User: The target is a DUF4911 domain-containing protein from a Deltaproteobacteria bacterium.

Target sequence: MRETVTVHVRIPRREIAYFNFLLESYEGLASVSTLDPKEGVLELQVPPELMGELEAFLSGLREEIPLELLEVEPPQAP

Starting nanobody, numbered sequentially along the chain: QVQLVESGGGLVQAGDSLRVSCAGSGFIKLMRIMGWFRQAPGKEREFVASIRSDGRTNYADSVRGRFTISRDNAESMMYLQMNSLKPEDTAVYYCAAIDSLDAKTLSAENVQYWGQGTQVTVSS

Backbone model:
Amino acid sequence: MRETVTVHVRIPRREIAYFNFLLESYEGLASVSTLDPKEGVLELQVPPELMGELEAFLSGLREEIPLELLEVEPPQAP
Amino acid sequence: QVQLVESGGGLVQAGDSLRVSCAGSGFIKLMRIMGWFRQAPGKEREFVASIRSDGRTNYADSVRGRFTISRDNAESMMYLQMNSLKPEDTAVYYCAAIDSLDAKTLSAENVQYWGQGTQVTVSS
């Protein structure tokens, strides 16, 4: 698996399924896992070369749902 | 990995103008509030100005009317135009950013990302 940048976001718990659905339509952009389902904290793994695309995706999405950027971690090797 | 780098500081005389800049990288375009703090020797870091993603600004009383904050999201840049500078404006100026739905402005306690600072010195 290639290097990825780890991004944490917070969204309302009720929007997690919608977030996953929308992200899935952008094949290969990022993987997602739920870190804290009660607080709505998601962990995204994005290839460094696609950071701009993920930023654009998140910018667009937060016009529809409340979304906060919590943390961005540097690339890590598998 | 939001990174903020200030530039444009220097030595000027009282009454002069100076423009400091903050270059952002990483997911900086998501930051809902950006702004400037400053710290003079022996003092606590104090709020100077903030700008929200909707364009609304806020200023400390000591700089209102003299300083103007602006933001260029396409270039990932933020600026502080400082006019009518006074010796008491001498400080290290720090760029700051946060992404928060609840906050309306910046405080030293709510800032997520700080720059390294740029020195502004105003001589009499």

Model: All structures and binding effects here are computed predictions, untested by experiment.

User: What happens to the nanobody with F27K, R32M and S100Y?

Model: This candidate is predicted to bind much worse, and its placement is uncertain. Originally, F27 in CDR1 lies against the target's V7, M51, L54, E55 and V72, while R32 hydrogen-bonds to the target's L67 backbone. S100 in CDR3 only grazes target E68. Lysine probably suits the largely hydrophobic patch poorly, and methionine cannot supply arginine's hydrogen bond, though neither effect is isolated.

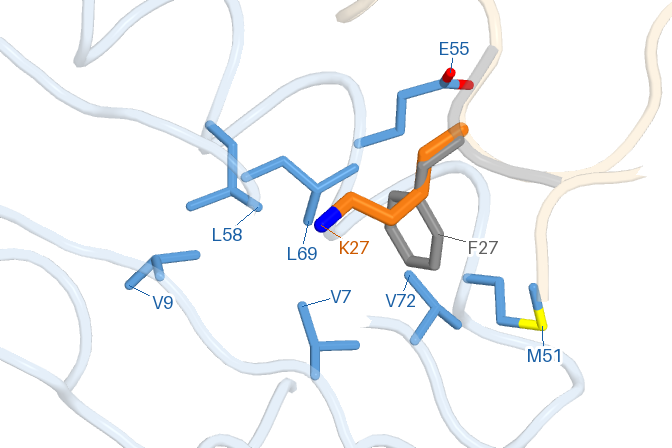
F27K is overlaid on the earlier pose near M51, E55 and V72, with the old side chain gray, the new orange and target residues blue. Each close-up shows one of several predicted models, with close polar atoms joined by dashes; the discussion ignores those that don't recur across predictions.

User: What about F27M, R32Q and S100R?

Model: These replacements are predicted to destabilize the complex greatly, leaving no reliable binding arrangement. Methionine keeps position 27 hydrophobic and glutamine can still hydrogen-bond, but they may lack the ring's shape and arginine's reach. S100R could also contribute.

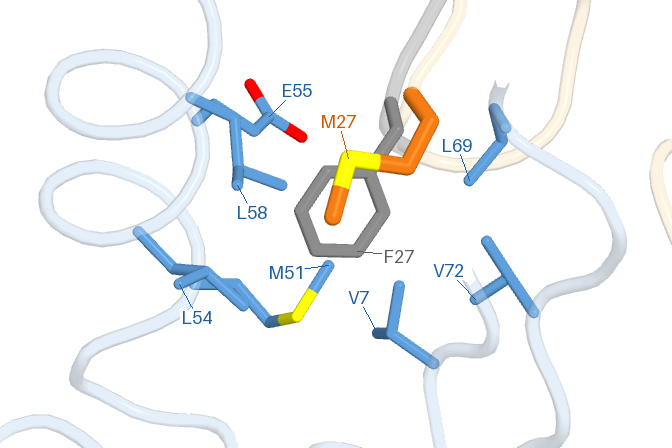
F27M is shown with target V7, M51, L54 and V72.

User: And K29V, L101M and Y113V?

Model: The candidate is predicted to bind worse. In CDR1, V29 still touches target E55 but loses K29's backbone hydrogen bond to it. In CDR3, M101 preserves leucine's contacts with target P66 and E68, while V113 gives up tyrosine's light contact. Binder F27 gains target L58, but binder M31 loses target L69. The missing hydrogen bond may be part of the cost.

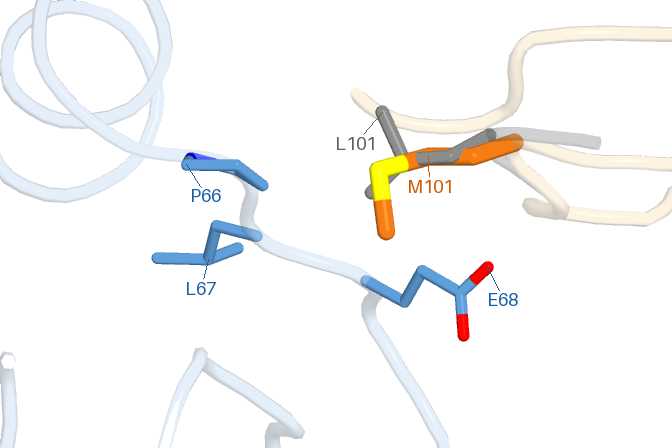
L101M is shown beside target P66, L67 and E68.

User: How do G26Y, I28Y and L101K fare?

Model: Together they are predicted to destabilize the complex. Y26 settles against target M51, Y28 gains a backbone hydrogen bond to target E55, and binder Y113 bonds to the target's L70 backbone. K101 keeps its backbone bond to target E68 but loses leucine's packing there. That loss, or giving up glycine's flexibility, may outweigh the gains.

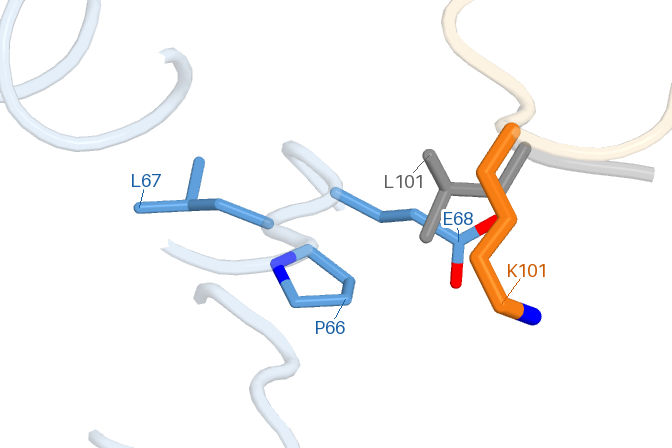
L101K appears with target P66, L67 and E68.

User: What do D99V and Y113R do?

Model: They are predicted to bind far worse, with no dependable placement. D99 in CDR3 forms a salt bridge with target R62 and hydrogen-bonds to the target's L69 backbone. Valine's side chain can do neither. Since Y113 only brushes the target, D99V is the likelier cause.

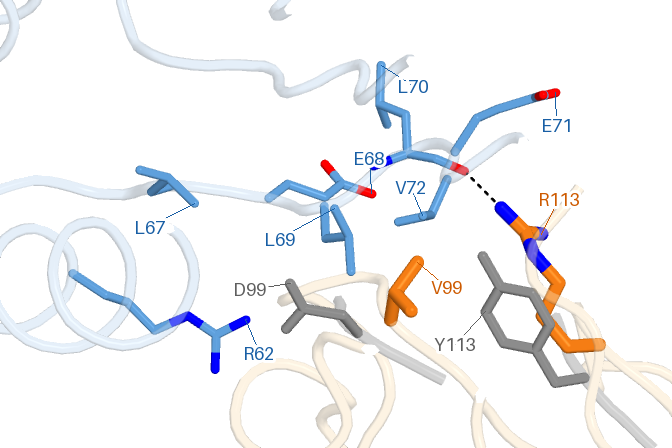
D99V and Y113R are shown with target R62, L69 and V72.

User: What about F27V, K29H and Y113K?

Model: This combination is predicted to bind worse. The smaller V27 touches target E55, L69 and V72 but misses V7, M51 and L54, suggesting it underfills the patch. H29 hydrogen-bonds to target E55, and K113 just skims target V72. Binder L30 also loses its packing against target R62 and L58.

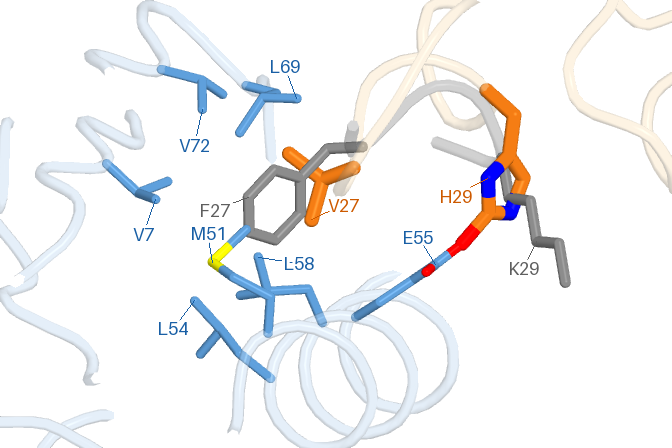
F27V and K29H appear near target M51, E55 and V72.

User: And D102E with Y113R?

Model: The pair is predicted to stabilize the complex, so it becomes the working design. The replaced residues' own contacts explain little: position 102 still grazes target E68, and R113 only brushes target V72. The gains lie elsewhere, as binder V2 meets target V72 and the backbones of binder F27 and I28 hydrogen-bond to target E55. CDR1 may be seated better. Y113R's presence here also strengthens the earlier suspicion of D99V.

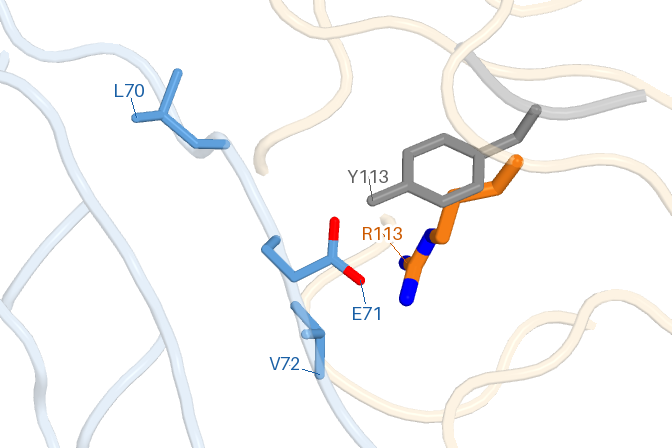
Y113R is shown beside target L70, E71 and V72.

User: From that working design, what do R32H and S100Y do?

Model: The complex is predicted to be much less stable. R32 rests against target R62, despite their like charges, and hydrogen-bonds to the target's L67 backbone. The shorter H32 makes no lasting contact, while Y100 touches target E68 as lightly as serine does. Arginine's reach seems to matter more than the repulsion, though S100Y may share the blame.

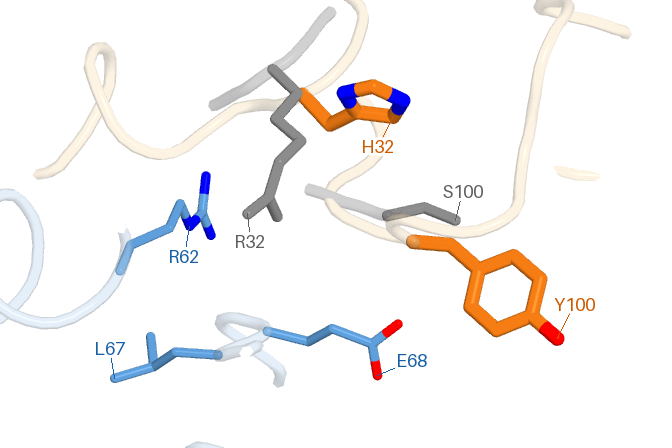
R32H and S100Y appear with target R62, L67 and E68.

User: How about F27V, K29N and E102R?

Model: This candidate is predicted to bind far worse, and its position on the target is unresolved. It removes F27's broad hydrophobic contact, shortens the residue resting on target E55 and reverses a charge near target E68. Valine at 27 is again a plausible liability.

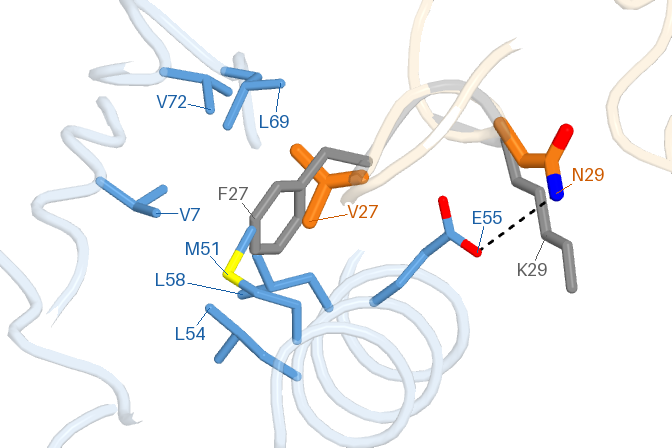
F27V and K29N are shown near target M51, E55 and V72.

User: What happens with F27I and K29Q?

Model: They are predicted to destabilize the complex. I27 keeps much of the hydrophobic patch but misses target L54 and L58. The backbone hydrogen bonds from binder positions 27, 28 and 29 to target E55 disappear, and binder L30 loses target L69. Hydrophobicity alone apparently does not hold this loop in place.

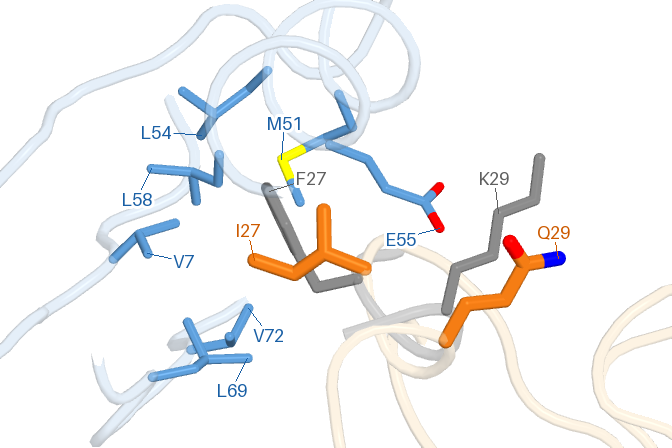
F27I and K29Q appear with target L54, E55 and L58.

User: And F27Y, I28F and M31I?

Model: The candidate is predicted to bind much worse. Y27 retains most of phenylalanine's packing and hydrogen-bonds to the target's M51 backbone, but neither it nor F28 keeps a backbone bond to target E55. Binder K29 stops packing against that glutamate, and I31 loses methionine's contact with target L69. The added hydroxyl may shift the loop, though the other replacements could too.

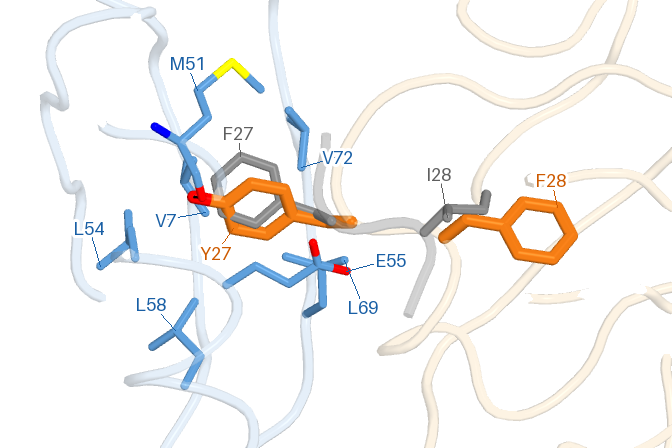
F27Y and I28F are shown near target M51, E55 and L69.

User: What about D99I, L101A and R113K?

Model: A large destabilization is predicted, with no trustworthy arrangement of the complex. Isoleucine, like valine, cannot replace D99's salt bridge to target R62. Alanine also removes most of the side chain that L101 lays against target P66 and E68. Both seem likelier causes than the conservative change at 113.

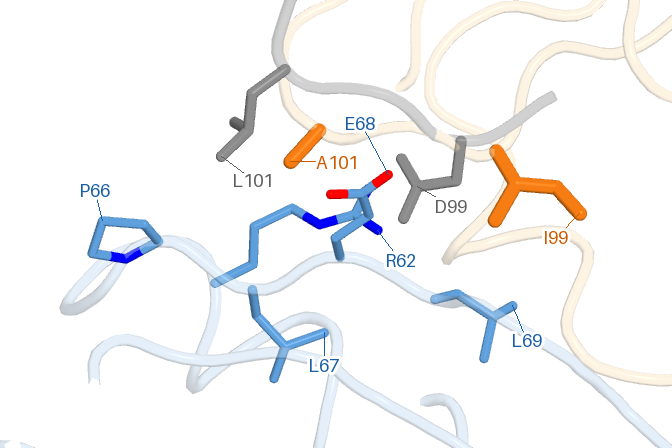
D99I and L101A appear with target R62, P66, E68 and L69.

User: How do I28Y, K29S and R113W fare?

Model: This candidate is predicted to bind better and becomes the working design, keeping D102E. Y28 preserves the backbone hydrogen bond to target E55. S29 keeps its own, adds a side-chain bond to that glutamate and gains a backbone bond to target R62. W113 lies against target L69, which binder M31 releases, and binder Q112 bonds to the target's L70 backbone. A small hydroxyl beside the glutamate and a large ring against the leucine both make chemical sense, but neither can be credited alone.

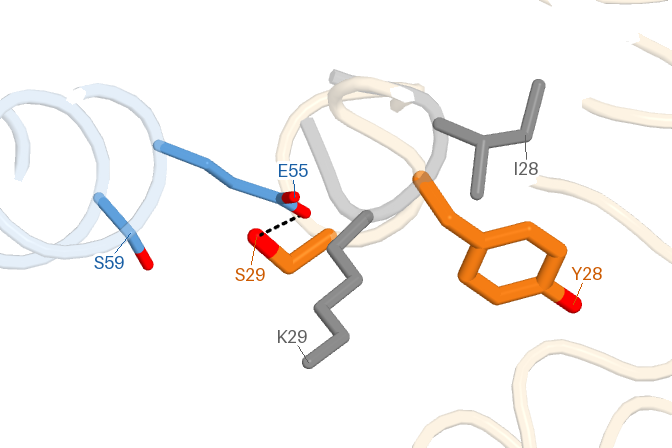
K29S and I28Y are shown with target E55 and S59.

User: Starting there, what do Y28K, S29N and R32E do?

Model: They are predicted to destabilize the complex severely, leaving its geometry uncertain. Glutamate at 32 might seem a good partner for target R62, but it cannot donate arginine's hydrogen bond to the target's L67 backbone. The other replacements may disturb the loop's hold on target E55.

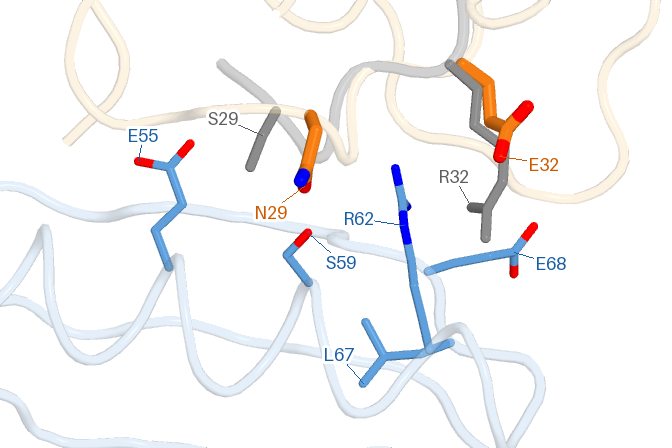
S29N and R32E are overlaid on the earlier pose near target E55, R62 and L67.

User: And F27L with Y28P?

Model: The pair is predicted to bind far worse, without a reliable placement. Proline lacks the backbone NH needed to donate a hydrogen bond to target E55, as Y28 does, and it constrains the loop. Leucine may also cover the hydrophobic patch less fully than F27.

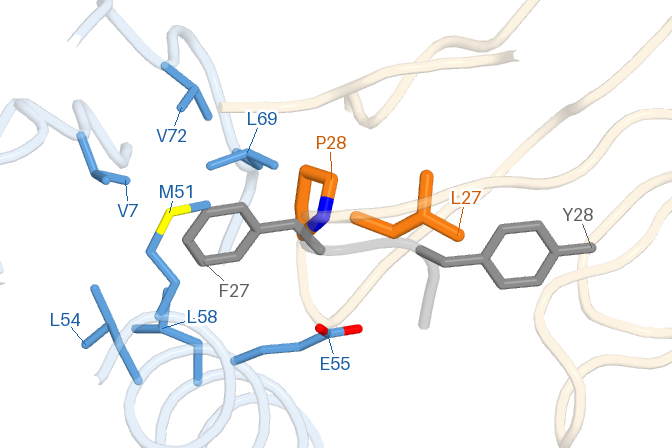
F27L and Y28P are overlaid on the earlier pose near target M51, E55 and V72.

User: What about I98M, S100D and E102D?

Model: These CDR3 replacements are predicted to make the complex much less stable. Position 98 has no lasting target contact either way, and 102 still only grazes target E68. D100, however, puts a negative charge close to that glutamate, so repulsion is a plausible cause. Binder S29 also loses its backbone bond to target R62.

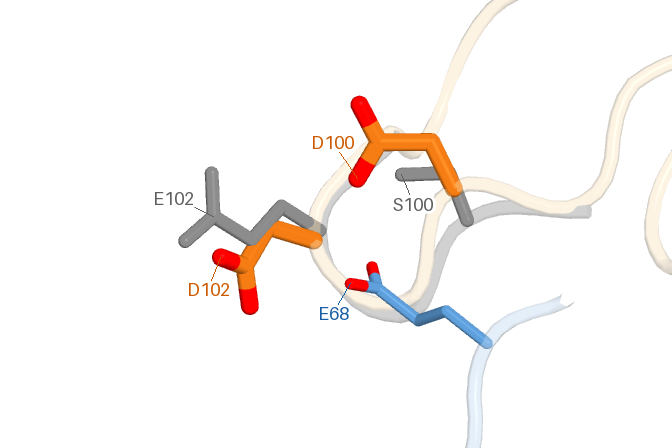
S100D and E102D appear beside target E68.

User: What happens with Y28R, S100R and L101Y?

Model: The candidate is predicted to bind much worse, and no convincing arrangement emerges. Arginines near target E55 and E68 look complementary, but charge matching is evidently not enough here. Bulkier residues at 100 and 101 may crowd the loop where L101 meets target P66 and E68.

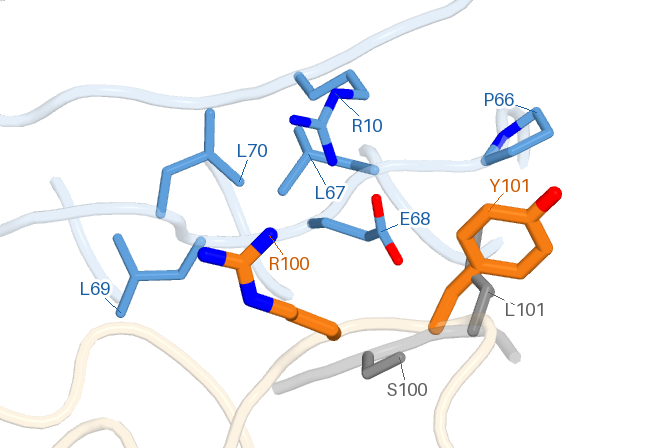
L101Y and S100R are overlaid on the earlier pose near target R10, P66 and E68.

User: How about M31R, S100G and E102L?

Model: They are predicted to destabilize the complex greatly, with the binder's placement in doubt. The old contacts offer little explanation, since M31 only skims target R62, and S100 and E102 only skim target E68. Arginine might repel target R62, or glycine might loosen CDR3.

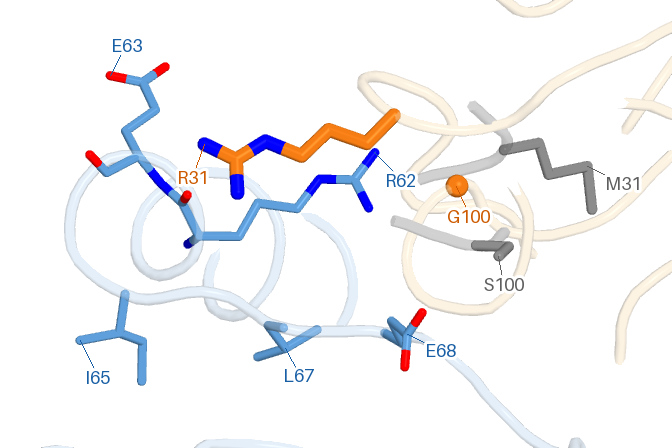
M31R and S100G are overlaid on the earlier pose near target R62, E63 and E68.

User: And F27Y with R32Y?

Model: This pair is predicted to bind far worse, with no well-defined placement. It adds a polar hydroxyl to the ring in the hydrophobic patch and removes the arginine that reaches the target's L67 backbone. Either could be responsible.

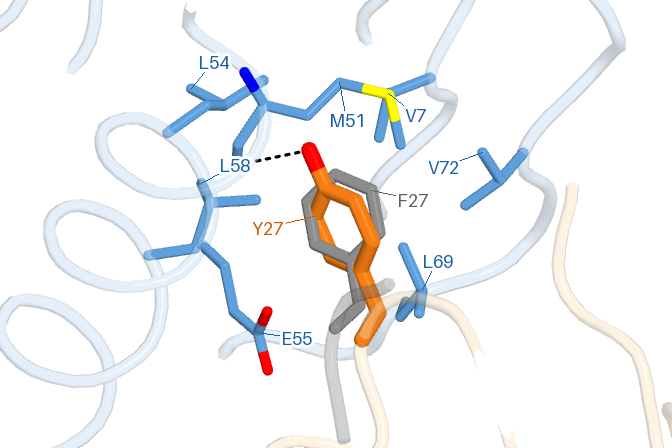
F27Y is shown with target V7, M51, L54 and V72.

User: Which design is best overall?

Model: The working design carrying I28Y, K29S, D102E and Y113W is predicted to bind far better than the start, although its modelled interface is only moderately confident.

Final sequence: QVQLVESGGGLVQAGDSLRVSCAGSGFYSLMRIMGWFRQAPGKEREFVASIRSDGRTNYADSVRGRFTISRDNAESMMYLQMNSLKPEDTAVYYCAAIDSLEAKTLSAENVQWWGQGTQVTVSS

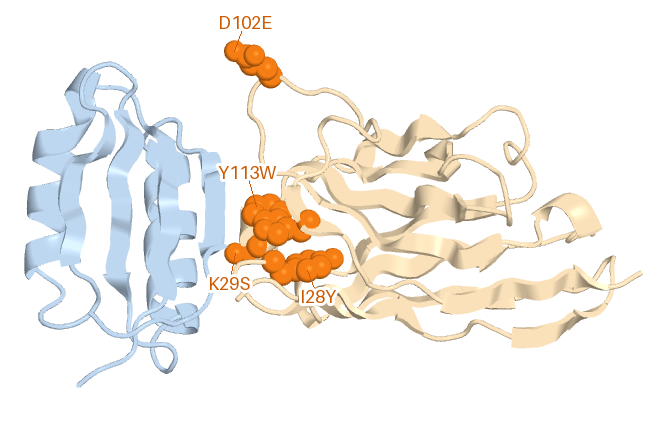
The whole final complex shows the target in pale blue, the binder in pale orange and the side chains that differ from the start as orange spheres.

User: What does this target want from a binder?

Model: In CDR1, the predictions favor phenylalanine at 27 against the target's hydrophobic V7, M51, L54, L69 and V72, with the backbone of binder residues 27 to 29 hydrogen-bonding to target E55. Serine at 29 adds a side-chain bond there. L30, never varied, covers target L58, S59, R62 and L69, and the long R32 reaches the target's L67 backbone.

In CDR3, they favor acidic D99 for target R62 and the L69 backbone, leucine at 101 against target P66 and E68, and a small, neutral serine at 100. Tryptophan at 113 adds hydrophobic contact with target L69, beside binder Q112's bonds to the target backbone.

Because the replacements come in groups, individual preferences remain inferences. The predictions argue against replacing F27 or R32, and against proline at 28, a hydrophobic residue at 99, and bulk or negative charge at 100.